The target was the Activator of Hsp90 ATPase homologue 1/2-like C-terminal domain-containing protein from Actinomycetota.

Target sequence: MNDDVCVEREIELEGSAAELWELVATADGWRQWLVDDAAIEIEVGGVGEVVDDTVHRHVRVVQVEPERSLTFHWWEHDDPSSVSEVVIGLVGLPGGGCHRVHIVERPLQPLAFARSTQQSMWEVRACLLALSVHARARV

Starting minibinder sequence: QKLSEKEFIEMFYEFLKKRRRGRLPPPPPGYSPEEVEEEFREHFGEEMGPFFDFLSKEPRLYAYFADFIYQLLQ

Predicted complex (target, then binder):
Amino acid sequence: MNDDVCVEREIELEGSAAELWELVATADGWRQWLVDDAAIEIEVGGVGEVVDDTVHRHVRVVQVEPERSLTFHWWEHDDPSSVSEVVIGLVGLPGGGCHRVHIVERPLQPLAFARSTQQSMWEVRACLLALSVHARARV
Amino acid sequence: QKLSEKEFIEMFYEFLKKRRRGRLPPPPPGYSPEEVEEEFREHFGEEMGPFFDFLSKEPRLYAYFADFIYQLLQ
């Protein structure tokens, strides 16, 4: 594992743990912010695929702590050396109506990771997640 | 000509998806987020106040919103 090269993003979002979990740990939720399409069951050992524009990735779910943490590995269809680990965590904030969502992606193979490019993509994804939460809260 | 808040948010949502895919050029230099917001209020009304309050809490999202509005008004 290369701890010196990773992408990290935090955002604070209104919503219960259960509401935010639906966005971060279901295929339907992933389609709203993470990727264009997803076919996967989010359970330990679950495997599947996602598509974002022209990029196809295989996904393997590594660890699930409901309403708290999700860890998965993904890699591009034609490039297994592109494998990275994504950890999405939820931490409740005082008052109970908000959570901090923490996302870390790190490569599992050396030299396969363009940190500035991945940071930019996760920034937009975090923005999409925030917008998805805001849209759900309005009637 | 008048967009509902829902329709506007859906358009912004699709804009961000294009940005994620790398399919949009960066905005021209020199635009002002405040001037863009004023132009938006002139075209889309004051009913978007709560949305602007939400945006103020997310500086990166606010920057993308200003870019989106700039392109929409061209």

All structures and binding effects described here were computed rather than measured.

## Trial 1: R23K

The R23K form of the binder was predicted to grip the target more tightly and replaced the starting design as the reference, on which subsequent substitutions were made. Both side chains at this loop position formed a salt bridge with target D53. Binder R20 gained a contact with target L34, but the contacts did not clearly explain the improvement.

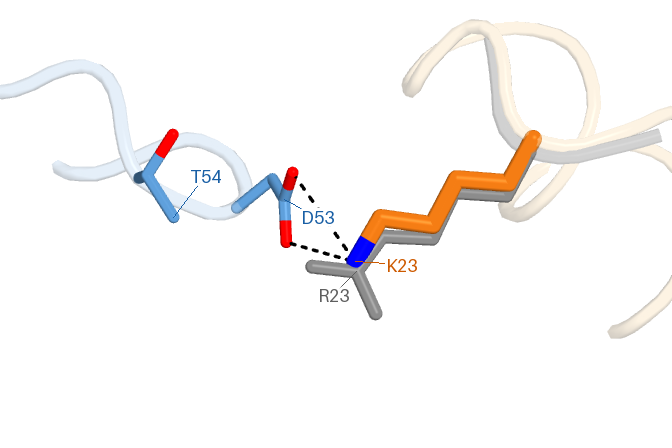
R23K beside target D53 and T54, with the old side chain in gray, the new one in orange and target residues in blue. Here and below, any dashes link polar atoms that lie close in one sampled model; a bond that most other predictions lack is treated as absent in the text.

## Trial 2: F54W

The sequence containing F54W bound with about the same computed tightness, and the reference was retained. In helix 3, tryptophan lay against target A130, L131 and H134 just as phenylalanine had, suggesting that either aromatic ring covered this patch adequately.

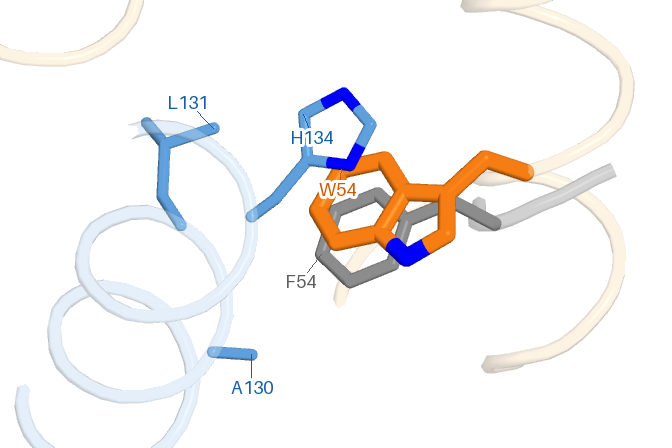
F54W with target A130, L131 and H134.

## Trial 3: R20M

When R20M was applied, predicted binding weakened sharply, and the substitution was discarded. From helix 1, arginine had formed salt bridges with target D36 and D52, hydrogen-bonded to the W33 backbone and touched L34, V35, V124, R125 and L128. Methionine reached only V124 and R125. Losing the polar network probably outweighed any relief of repulsion from target R125.

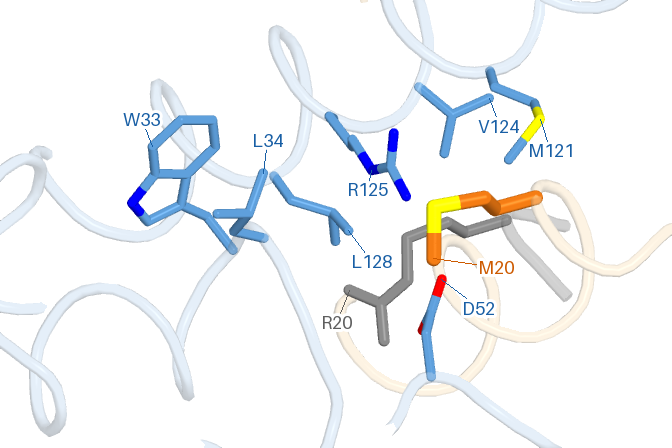
R20M with target W33, L34, D52, V124, R125 and L128.

## Trial 4: E5D

The E5D form was expected to hold the target about as tightly as the reference and was not kept. Glutamate in helix 1 had paired with target R138, whereas the shorter aspartate made no lasting contact. This salt bridge therefore appeared to contribute little.

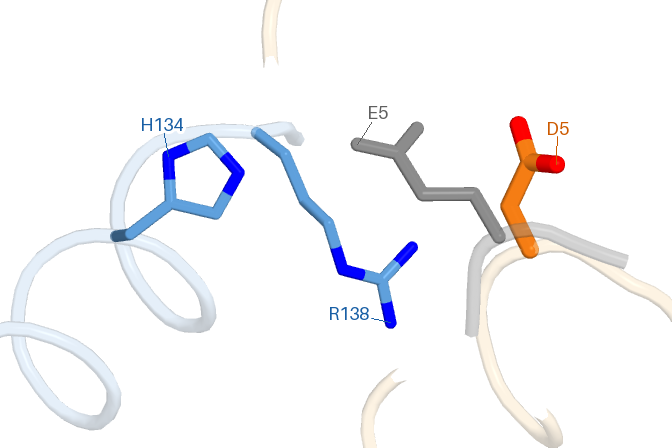
E5D with target H134 and R138.

## Trial 5: F51L

The sequence containing F51L showed essentially unchanged modelled affinity, so the reference stood. Phenylalanine in helix 3 had contacted target L131 and H134, while leucine retained only H134. A new hydrogen bond from binder E5 to that histidine may have offset the loss.

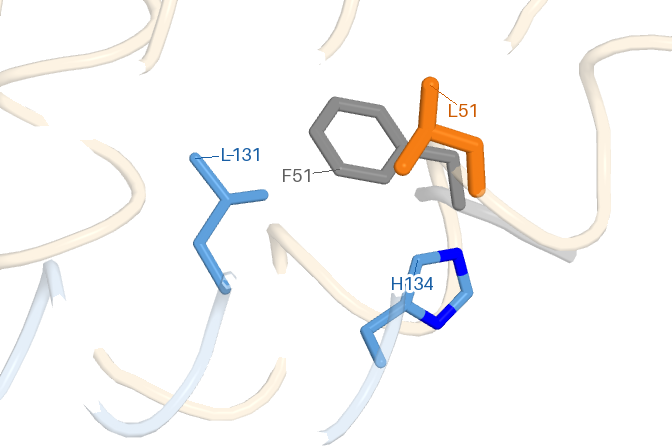
F51L with target L131 and H134.

## Trial 6: I9E

With I9E applied, binding was predicted to persist at about the same strength, and isoleucine was retained. This helix 1 position exchanged a nonpolar contact with target L131 for a hydrogen bond to H134 and a salt bridge to R138. Meanwhile, binder E5 lost its bridge to R138 and binder Y13 its hydrogen bond to target S132, possibly cancelling the gains.

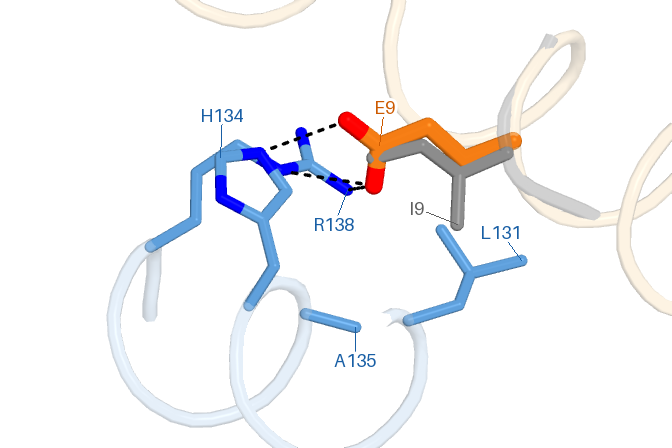
I9E with target L131, H134, A135 and R138.

## Trial 7: K23L

The K23L form gripped the target about as tightly in the predictions and was not adopted. Leucine gave up the loop's salt bridge and only grazed target D53, implying that a positive charge here was dispensable.

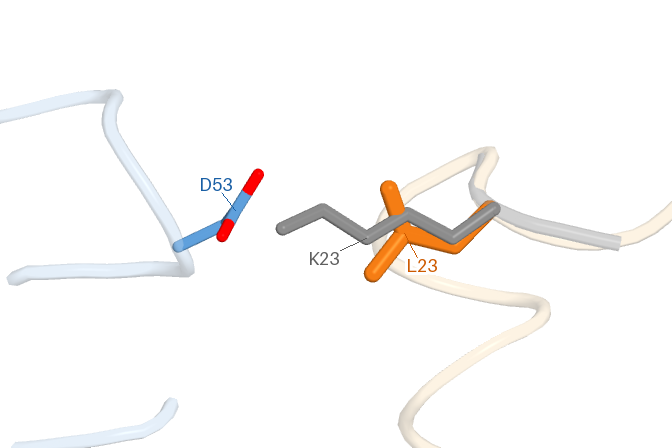
K23L with target D53.

## Trial 8: P50E

The sequence containing P50E was computed to bind more tightly and became the reference. Proline in helix 3 had scarcely reached target R138, whereas glutamate formed a salt bridge with it. The added charge pairing plausibly helped, although removing a proline may also have suited the helix.

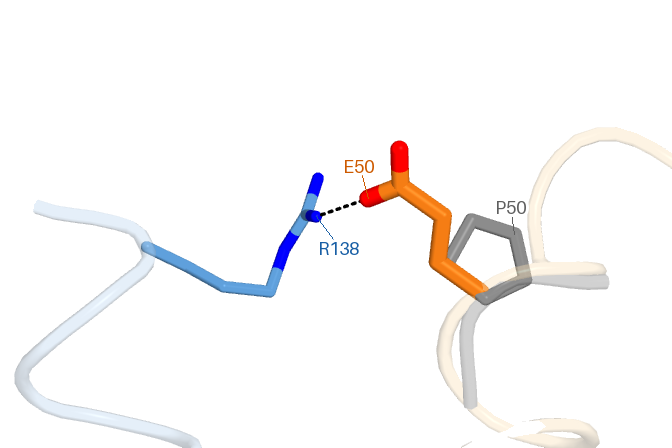
P50E with target R138.

## Trial 9: R20Y

When R20Y was introduced, modelled binding became far weaker, and arginine was kept. Tyrosine rested against target V124 alone, without the bridges to D36 and D52 or the hydrogen bond to the W33 backbone. Binder K23 also lost its pairing with target D53. As with methionine, neutral bulk apparently could not replace arginine's charged, hydrogen-bonding tip.

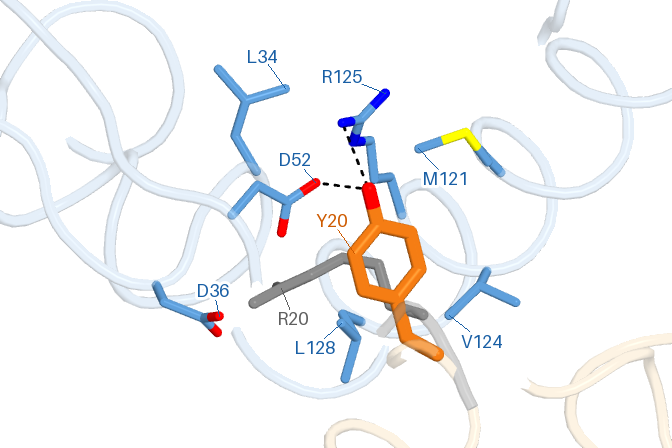
R20Y with target L34, D36, D52, V124, R125 and L128.

## Trial 10: E58F

The E58F form was predicted to hold the target more firmly and was carried forward. Glutamate in this loop had touched only target I11, while phenylalanine spanned I11, L13 and A130. These nonpolar side chains presumably suited an aromatic ring better than a carboxylate. Elsewhere, binder Y64 gained a hydrogen bond to target E123, and binder L16 lost contact with target C127.

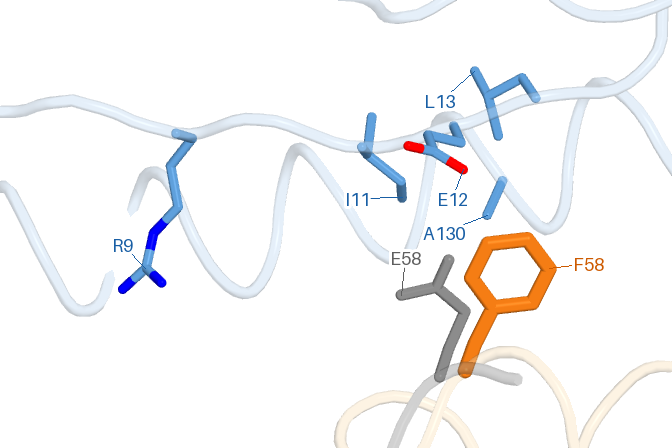
E58F with target R9, I11, E12, L13 and A130.

## Trial 11: L61V

The sequence containing L61V bound far more loosely in the predictions and was rejected. Leucine in helix 4 had sat against target C127, and valine additionally touched E123 and V124. However, binder R21 lost its bridge to target D36, binder Y13 its hydrogen bond to S132, and binder R19 its contact with V124. The shorter, beta-branched side chain may have caused the binder to settle less favorably.

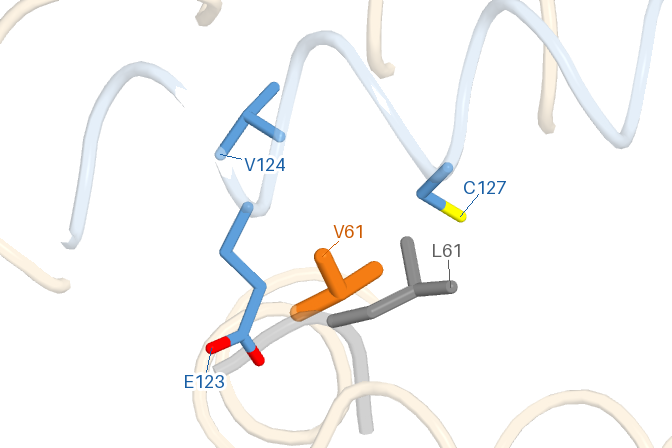
L61V with target E123, V124 and C127, the old binder superimposed on the new pose.

## Trial 12: F54I

When F54I was applied, computed affinity fell steeply, and the reference was unchanged. Isoleucine in helix 3 kept target L131 and H134 but no longer reached A130. Binder Y13, R19 and K23 also lost interactions, although binder L16, R20 and E50 gained others. Since tryptophan had been tolerated, the site seemed to need a broad aromatic surface rather than hydrophobicity alone.

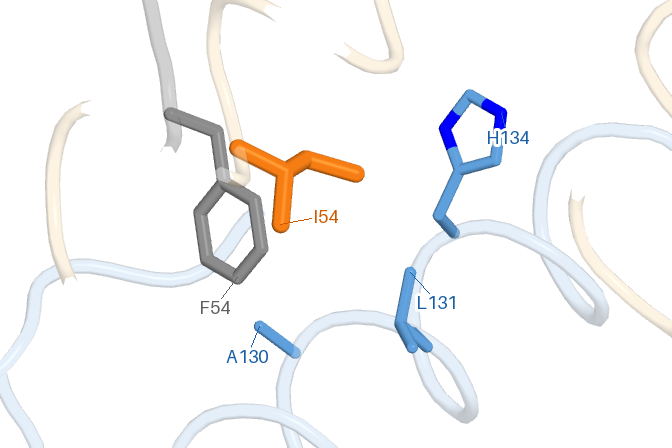
F54I with target A130, L131 and H134, the old binder superimposed on the new pose.

## Trial 13: I9E

The I9E form of the updated reference was expected to grip about as tightly and was set aside. Isoleucine had only brushed target L131, H134 and A135. Glutamate bridged to target R138, but binder E50 lost its own bridge, suggesting that the acidic side chains competed for one partner.

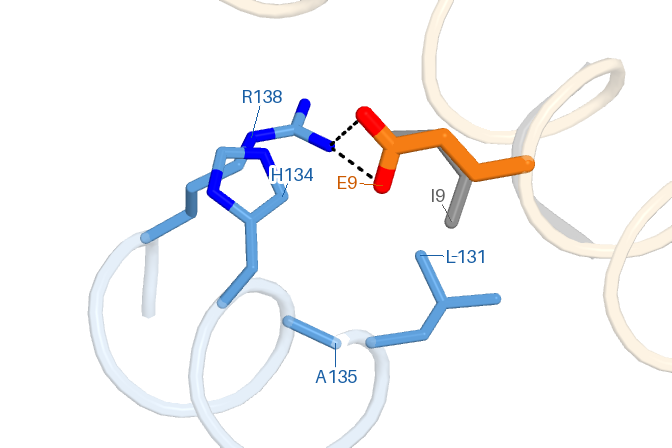
I9E with target L131, H134, A135 and R138.

## Trial 14: F12L/R60D

The sequence containing F12L/R60D was modelled as binding more loosely and was dropped. In helix 1, leucine preserved the contact with target L131, although binder F51 lost its contact there. In helix 4, aspartate replaced a salt bridge to target E123 with one to target R9. Thinner coverage of L131 or the charge reversal could have been responsible, as neither substitution was tested alone.

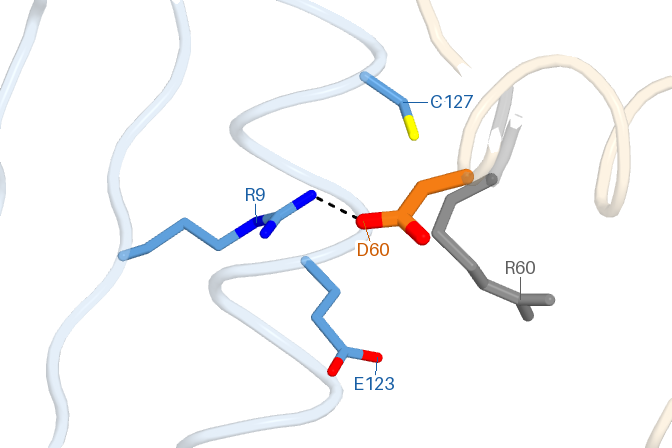
R60D with target R9, E123 and C127.

## Trial 15: Y13E/L61V

With Y13E/L61V applied, predicted binding weakened greatly, and neither substitution was kept. Glutamate in helix 1 still touched target L128 and L131 but lost S132, while valine again extended from target C127 to E123 and V124. A charge beside two leucines was plausibly unfavorable, but L61V alone had already caused a large decline, leaving the effect of Y13E unresolved.

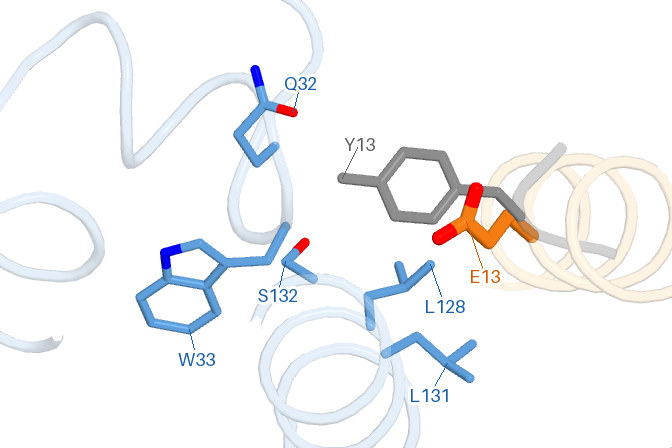
Y13E with target Q32, W33, L128, L131 and S132.

## Trial 16: Y13F/P27K

The Y13F/P27K form was computed to grip the target more tightly and became the reference. Phenylalanine gave up the hydrogen bond to target S132 but remained against L128, L131 and S132 and added A135. Binder loop position 27 had no persistent target contact before or after. Better nonpolar packing was a plausible cause, though the gain could not be assigned to either substitution.

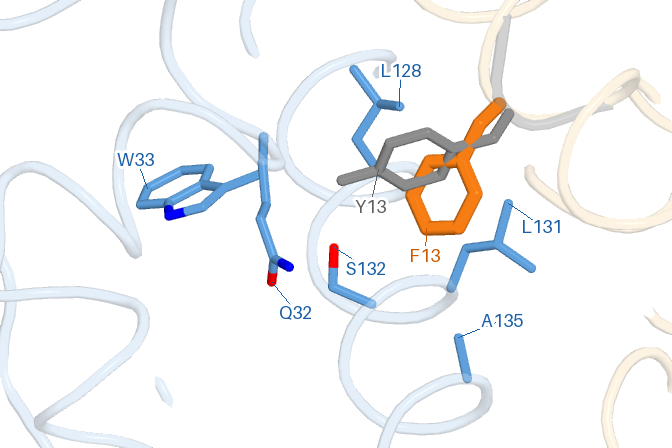
Y13F with target Q32, W33, L128, L131, S132 and A135.

## Final design and target preferences

The best design carried Y13F/R23K/P27K/P50E/E58F. It was predicted to bind far better than the starting design, through a confidently modelled interface.

Final sequence: QKLSEKEFIEMFFEFLKKRRRGKLPPKPPGYSPEEVEEEFREHFGEEMGEFFDFLSKFPRLYAYFADFIYQLLQ

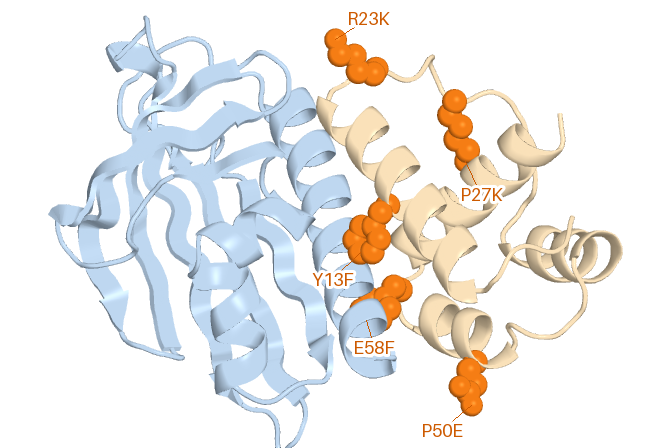
The final complex, with the target in pale blue, the binder in pale orange and side chains differing from the start as orange spheres.

The predictions favored nonpolar coverage of the target helix bearing V124, C127, L128, A130 and L131, supplied by binder F12, F13, L16, F51, F54, L61 and Y64. Position 54 did best with an aromatic ring, position 61 preferred leucine to valine, and position 13 did not appear to need a hydroxyl. Phenylalanine at 58 extended this surface onto target I11 and L13.

Among polar contacts, the predictions most strongly favored arginine at binder position 20, facing target D36, D52 and the W33 backbone. Glutamate at 50, opposite target R138, also helped, whereas another acid at 9 added nothing. Position 23 preferred lysine to arginine but accepted leucine, and positions 5 and 51 tolerated conservative changes. The changes to avoid were neutral replacements for binder R20, smaller beta-branched residues at 54 or 61, and the F12L/R60D combination.